# Mutations in a minibinder against a Myb-like domain-containing protein

The target is a Myb-like domain-containing protein from Chlamydomonadales.

Target sequence: MLNHDGSINQDFFKPKRIVVLQPRSKWGPQQREALYKGLEVHGVGKWREIAADFLRGGKWDDTAVRMHAARLIGSQNLARYVGWKGDKATVEAEYAKNKAIGETTGCWKGGMLVDDCNGTLRKYLQAQGITQAAAR

Starting binder: DEEELEELLEIYGGEFDEDFLRFLLEMRKPIRELARAGLSEEEYEEEWDRLFRRYYNEFERRKEEEERQ

Modelled complex:
């Protein structure tokens, strides 16, 4: 069959249209946008509430939501972010900051700040005045 | 196993590579126990970070040993 322009195109026309294949349990752009809204409304730490209010149609429990949020923020350790709220632009700015820190320290793994066994990241953050809630 | 990995692929999508998902399989039980413990938000994030760093640093060490060949 043909696309709108009359050419044969496999991307938009097949017996199986992609609209039906965007399952509620598969993480994609729609879920990512919903997570940004959840972080704006509920903030870091309220994973169950974010899942319930913004990701209701999927199989994402608090663990999955937390892991995806860590990627959006760019930090595996979220203790220093508990209670933090931010819209998408704010979260993206924080990601950019964390990526720069990761590239400087070498503590950038899987798209997130991840400290090593020597505490390289923690020491760097302390030296920069970026205080952790590590005493919590 | 393969069935659990396919489940994680749906949950985490293409945002995490397969090696990372296999690591998360190793953490799956401790993470579920943590989620059930009734911790405060601060306690949850502190324990989560402790568990993640423990398991992920060991995972990375194994990968580094493989790459040294």
């Amino acid at each position: 069959m043909l696309n709108h322009d009359g050419s044969i195109n496999q991307d938009f026309f097949k017996p199986k249209r992609i609209v039906v294949l965007q399952p509620r349990s598969k993480w994609g752009p729609q879920q990512r946008e919903a997570l940004y809204k959840g972080l704006e409304v509920h903030g870091v730490g309220k994973w169950r509430e974010i899942a319930a209010d913004f990701l209701r149609g999927g199989k994402w429990d608090d663990t999955a939501v937390r892991m995806h949020a860590a990627r959006l923020i760019g930090s595996q350790n979220l203790a220093r972010y508990v209670g933090w709220k931010g819209d998408k632009a704010t979260v993206e700015a924080e990601y950019a900051k964390n990526k720069a820190i990761g590239e400087t320290t070498g503590c950038w793994k899987g798209g997130m700040l991840v400290d090593d066994c020597n505490g390289t990241l923690r020491k760097y953050l302390q030296a920069q005045g970026i205080t952790q809630a590590a005493a919590r | 196993d393969e069935e659990e990995l396919e489940e994680l692929l749906e949950i985490y999508g293409g945002e995490f590579d397969e090696d990372f998902l296999r690591f998360l399989l190793e953490m799956r039980k401790p993470i579920r126990e943590l989620a059930r413990a009734g911790l405060s938000e601060e306690e949850y994030e502190e324990e989560w970070d402790r568990l993640f760093r423990r398991y992920y640093n060991e995972f990375e060490r194994r990968k580094e040993e493989e790459e040294r060949q």

All structures and changes in binding described here are computational predictions, not laboratory measurements.

## Contacts around target T63, Q76 and A79

The first mutant, A35N/Y44N/F52S, is disfavored by the calculation relative to the starting binder. On binder helix 2, N35 gains a hydrogen bond to target T63, while on helix 3, Y44N removes a glancing contact with target W47 and T63. Binder F52 lies against target Q76 and V114, whereas serine hydrogen-bonds to Q76 and no longer reaches V114. The new polar contacts may not repay the loss of two aromatic rings. The starting binder remains the working design.

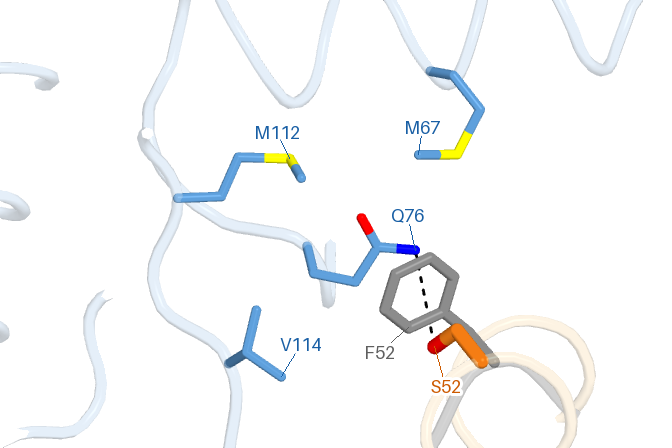
F52S beside target M67, Q76, M112 and V114, with the old side chain in gray, the new one in orange and target residues in blue. Throughout, dashed lines are the polar contacts of just the one model drawn; the text goes by what most predictions agree on, which may be fewer bonds.

The calculation also disfavors I11E/I31T/F52L. On binder helix 1, E11 still touches target W60 but loses a backbone hydrogen bond to it and brings a negative charge near target D61. Binder T31 only grazes target T63, where isoleucine packed, and L52 keeps target Q76 but loses V114. Charge repulsion and reduced nonpolar contact are both plausible causes.

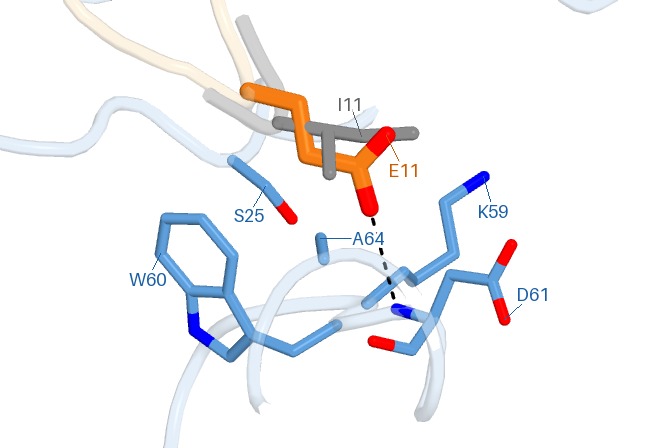
I11E near target K59, W60, D61 and A64, with the old binder laid onto the new pose.

E42R makes no appreciable difference to the calculation. This helix 3 position exchanges packing against target V82 for a hydrogen bond to the backbone of target A79, apparently an even trade despite the reversed charge.

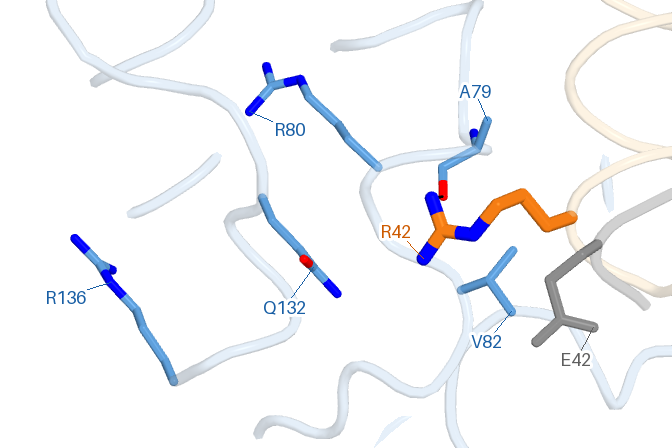
E42R with target A79, R80 and V82.

E15P/E45A/E46D is strongly disfavored, and the mutant cannot be placed reliably on the target. In the working design, loop residue E15 rests on target W27 and H68 and makes a backbone hydrogen bond to target R71. Binder E45, on helix 3, forms a salt bridge with target R66, hydrogen-bonds to W47 and packs against L78, A79 and V82, while binder E46 only brushes A79. Proline may distort the loop, and alanine cannot make the polar contacts of E45, but these effects are not separated.

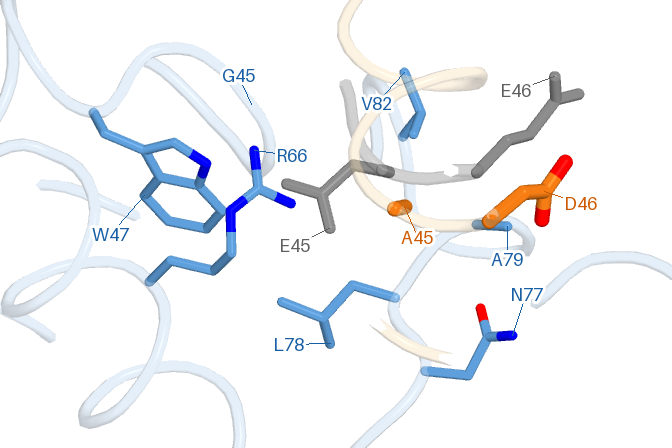
E45A and E46D with target W47, R66, L78, A79 and V82.

E46S is neither favored nor disfavored. Serine, like glutamate, makes only marginal contact with target A79, which suggests that the charge at this position contributes little.

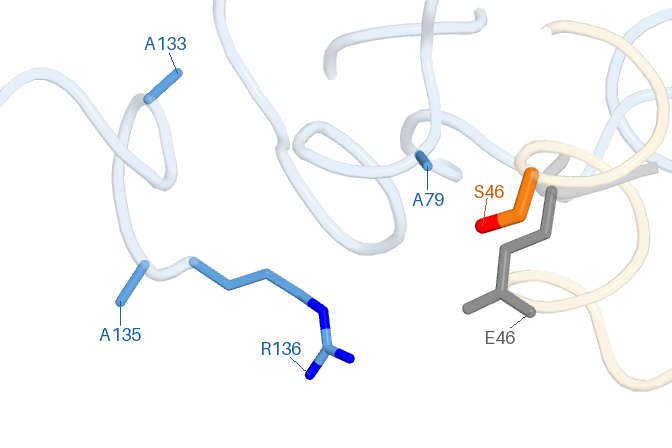
E46S near target A79, A133, A135 and R136.

## Contacts around target K46, R66 and M67

E45Q is disfavored by the calculation. The amide keeps a hydrogen bond to target R66, but the salt bridge, the bond to target W47 and the packing on target L78 are gone. Because glutamine is nearly the same size as glutamate, the missing charge probably matters in this setting.

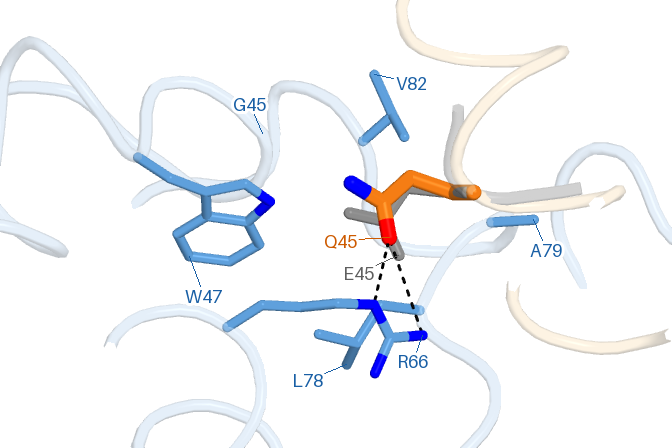
E45Q among target W47, R66, L78, A79 and V82.

E41D/E45N/W48Y comes out about level with the working design. All three positions lie on helix 3. Binder D41 loses the contact with target G45 and the salt bridge to K46, and N45 retains only a hydrogen bond to target R66. Binder Y48 touches R66 but not target M67, whereas tryptophan covered both. Although binder F20 gains a contact with target G110, the contacts do not readily explain why these losses are tolerated. A charge at position 45 is evidently not required in every background.

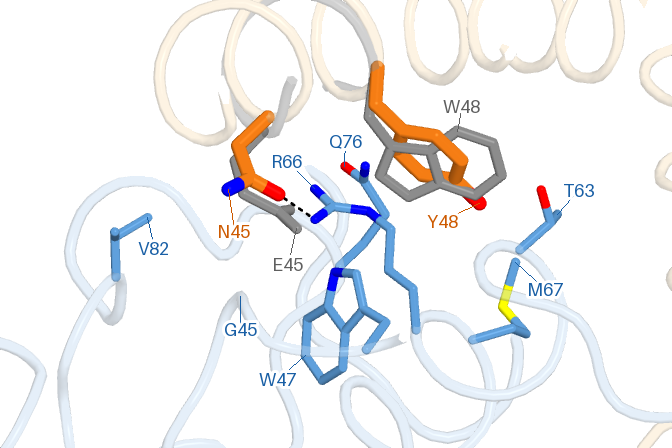
E45N and W48Y with target W47, R66, M67 and Q76.

The calculation is indifferent to I31V. Valine is one carbon smaller but remains branched and nonpolar, and it preserves the packing of helix 2 against target T63.

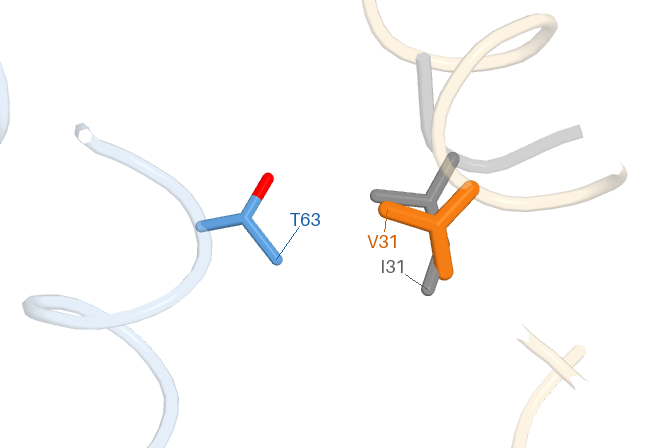
I31V next to target T63.

E45V is disfavored. Valine still fits against target L78, A79 and V82, but it cannot bond to W47 or R66, and binder D49 also loses its hydrogen bond to target N77. Nonpolar contact alone seems insufficient at position 45.

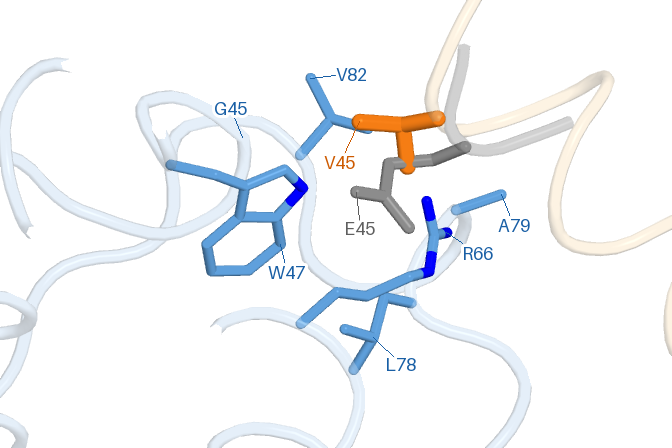
E45V among target W47, R66, L78, A79 and V82.

D49T leaves the prediction essentially unchanged. One turn further along helix 3, threonine reproduces both the packing and the hydrogen bond that aspartate makes with target N77, so a small, neutral polar group appears adequate here.

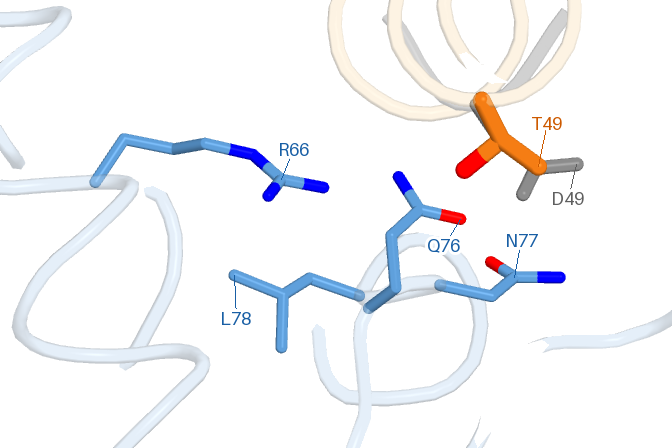
D49T with target R66, Q76, N77 and L78.

The calculation strongly disfavors F20I/A35F/Y44F and yields no dependable binding geometry. In the working design, F20 on helix 2 lies against target M67 and M112, while A35 has no stable contact and Y44 only a faint one. Methionines pack well against aromatic rings, so losing F20 may be costly, although added bulk at position 35 or the missing hydroxyl at 44 could also contribute.

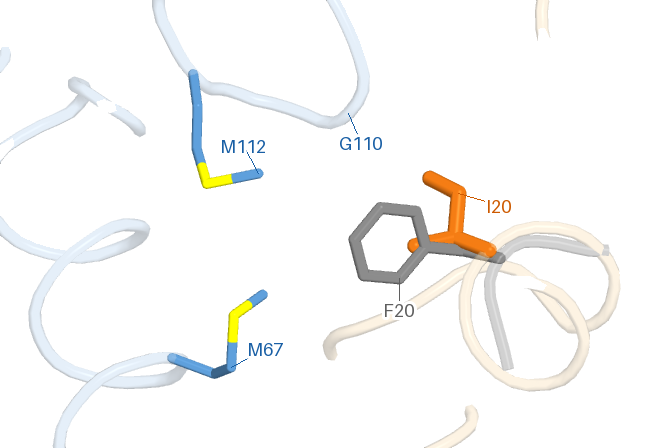
F20I near target M67, G110 and M112, with the mutant laid onto the earlier design's pose.

E41K is neutral in the calculation. The salt bridge to target K46 disappears, but lysine hydrogen-bonds to the backbone of target G45 and reaches V82. Binder E45 meanwhile loses its contacts with target W47 and V82. The new contacts may offset these losses, and the K46 salt bridge looks dispensable.

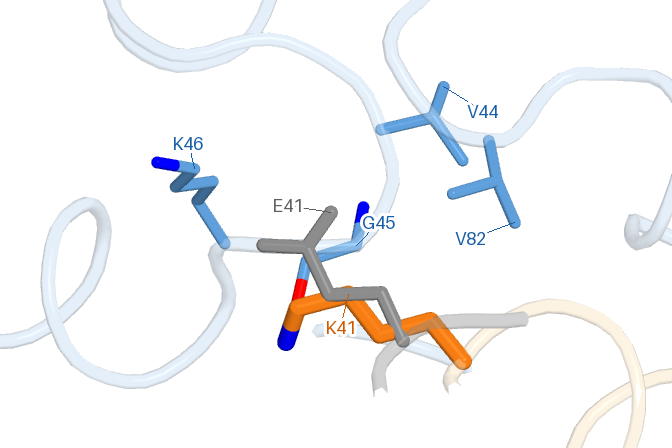
E41K with target V44, G45, K46 and V82.

## Contacts around target D115, D61 and E49

R53Q is favored by the calculation. On helix 3, arginine lies against target D115 without forming a salt bridge, whereas glutamine keeps that contact and adds a hydrogen bond to the D115 backbone. Elsewhere, binder E15 gains a salt bridge to target R71, binder W48 a hydrogen bond to target Q76, and binder N57 a contact with target C117. The shorter amide may let the helix settle more closely. This mutant becomes the working design.

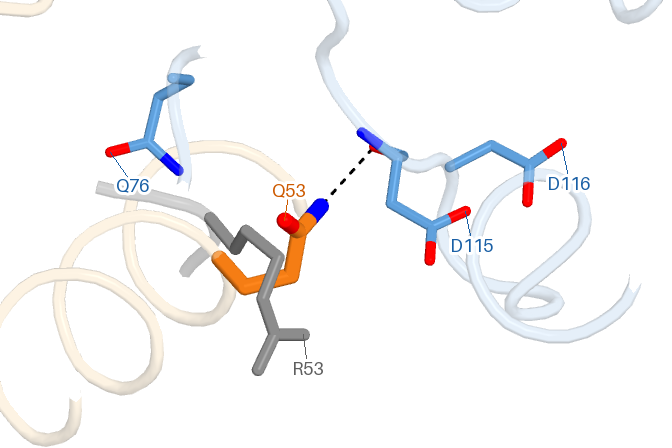
R53Q with target Q76, D115 and D116.

Added to this background, A35K/E41Y/W48F is favored. Where alanine had no stable partner, K35 on helix 2 forms salt bridges with target D61 and D62 and a hydrogen bond to T63. Binder Y41 gives up the salt bridge to target K46 but still lies against that residue and hydrogen-bonds to target E49. Binder F48 keeps the packing on target R66 and M67 while losing the bond to Q76. Pairing a lysine with two adjacent aspartates is a plausible source of the gain, though no mutation is tested alone. All three are carried into the working design.

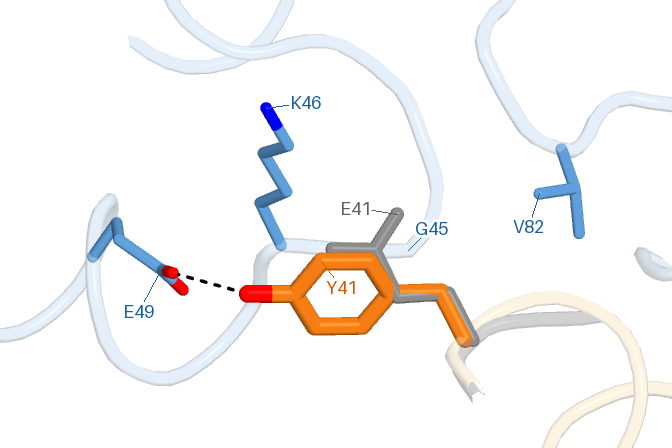
E41Y near target G45, K46, E49 and V82, with the old binder laid onto the new pose.

L24I/D49Y/Q53K is strongly disfavored, with no trustworthy model of the complex. In the working design, L24 on helix 2 only skims target M67, but D49 now forms a salt bridge with target R66 and hydrogen-bonds to the backbone of target L78 and A79. Tyrosine may be too large for that polar site, and lysine may not reproduce the bond from binder Q53 to target D115.

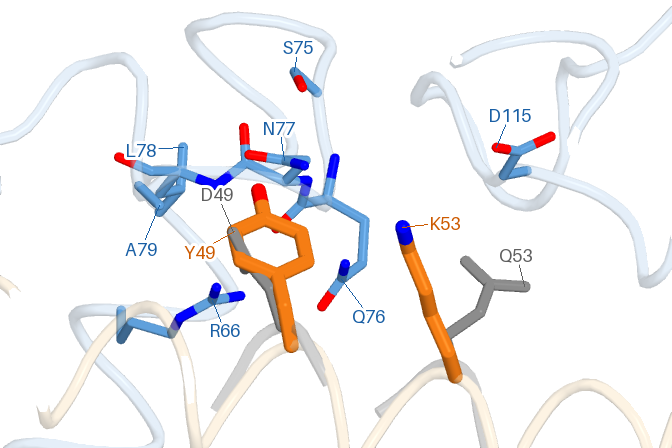
D49Y and Q53K near target R66, N77, L78, A79 and D115, with the mutant laid onto the earlier design's pose.

The calculation likewise disfavors I11L/K35A/F52W by a wide margin. Binder L11 loses the backbone hydrogen bond to target W60, and A35 gives up the contacts with target D61, D62 and T63. Binder W52 reaches target M67, M112 and V114 in addition to Q76, but the binder as a whole shifts. The larger ring may displace it, although the other two mutations could share the responsibility. More contact at one position does not guarantee a better predicted interface.

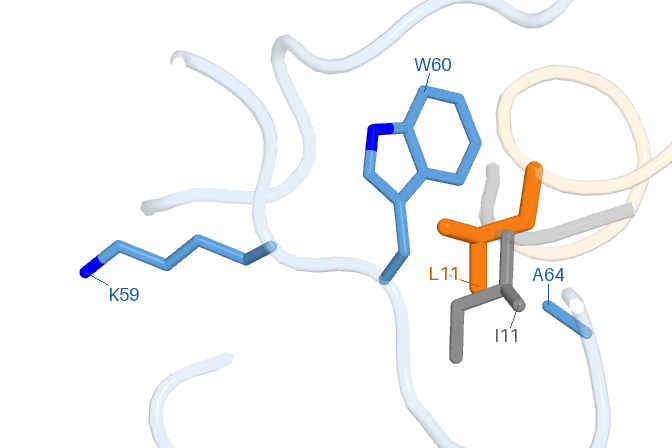
I11L with target K59, W60 and A64.

E42R, now made in the updated working design, again has no clear effect. Arginine bonds to the backbone of target A79 and this time also keeps the contact with V82. The position accepts either charge in both backgrounds, and E42 is retained.

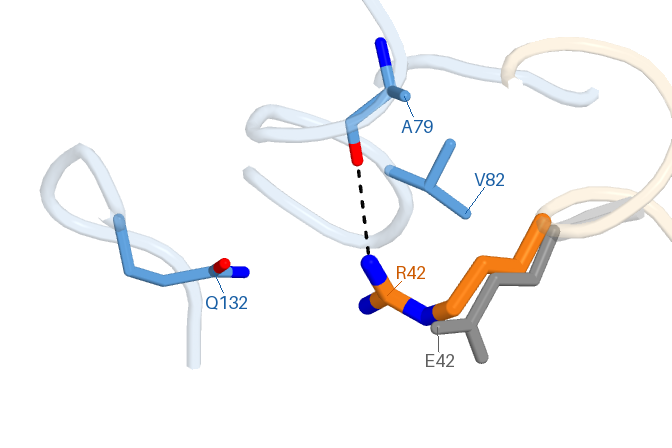
E42R with target A79, V82 and Q132.

K35A/Y41E/Q53R is disfavored by the calculation. These reversions leave W48F as the only difference from the starting binder. The salt bridge to target K46 returns, but the bonds to target D61, D62, T63, E49 and the D115 backbone are lost, as is the salt bridge from binder E15 to target R71. W48F alone therefore does not account for the accumulated gain.

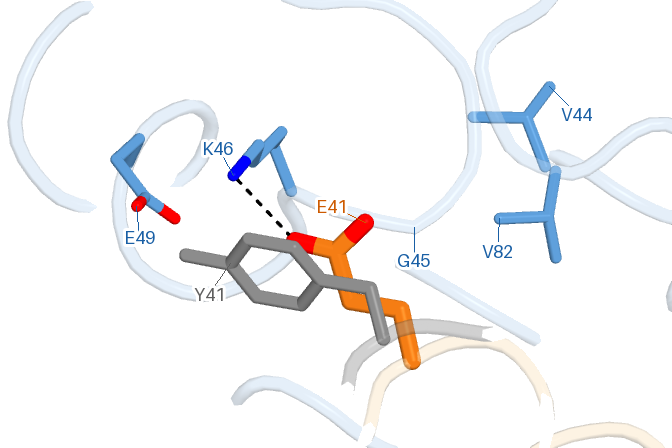
Y41E with target G45, K46, E49 and V82.

## Contacts around target K59, H68 and C117

The calculation disfavors E10R/Y12F/N57R. On helix 1, E10 forms a salt bridge with target K59, whereas arginine instead lies against target R24 and bonds to the S25 backbone. Binder F12 keeps the tyrosine's contacts with target A64, M67 and H68, and R57 on helix 3 still touches target C117. However, binder I11 loses its backbone bond to target W60, and binder E15 its packing on target W27 and R71. The charge reversal may unsettle helix 1 and the following loop, but it is not isolated from the other mutations.

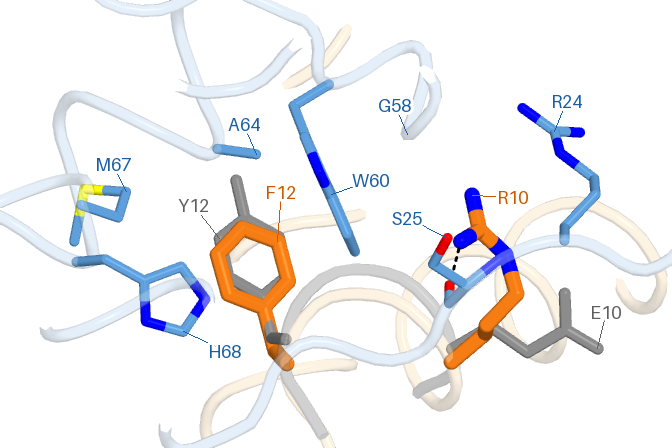
E10R and Y12F with target R24, S25, W60, A64, M67 and H68.

## The whole interface

The best design carries A35K/E41Y/W48F/R53Q and is strongly favored over the starting binder by the calculation.

Final binder: DEEELEELLEIYGGEFDEDFLRFLLEMRKPIRELKRAGLSYEEYEEEFDRLFQRYYNEFERRKEEEERQ

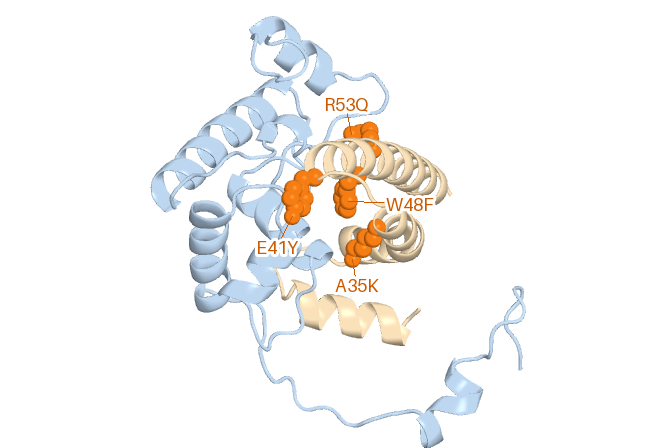
The final complex, with the target in pale blue, the binder in pale orange and the side chains that differ from the start as orange spheres.

The predictions favor a binder that surrounds target M67 with aromatic side chains, here Y12, F16, F20 and F48. Nonpolar residues flank them, with binder I11 on target W60, isoleucine or valine at 31 on target T63, and F52 on target Q76. The evidence for positions 11, 20 and 52 comes only from combined mutations, and F16 is never varied.

Among the polar positions, single mutations support glutamine at 53, bonded to the backbone of target D115, and glutamate at 45, paired with target R66. Lysine at 35, facing target D61 and D62, and tyrosine at 41, facing target K46 and E49, are favored as a set with F48. In the final model, binder E10, E15 and D49 add salt bridges to target K59, R71 and R66, respectively. Binder positions 41, 42 and 46 tolerate changes of charge, and 49 accepts threonine in the starting background.

The predictions argue against glutamine or valine at 45. Less certainly, because other mutations accompany them, they also argue against an acid near target D61, arginine at 10, proline at 15, loss of the ring at 20, bulky aromatics at 35 or 49, and either smaller or larger replacements for F52.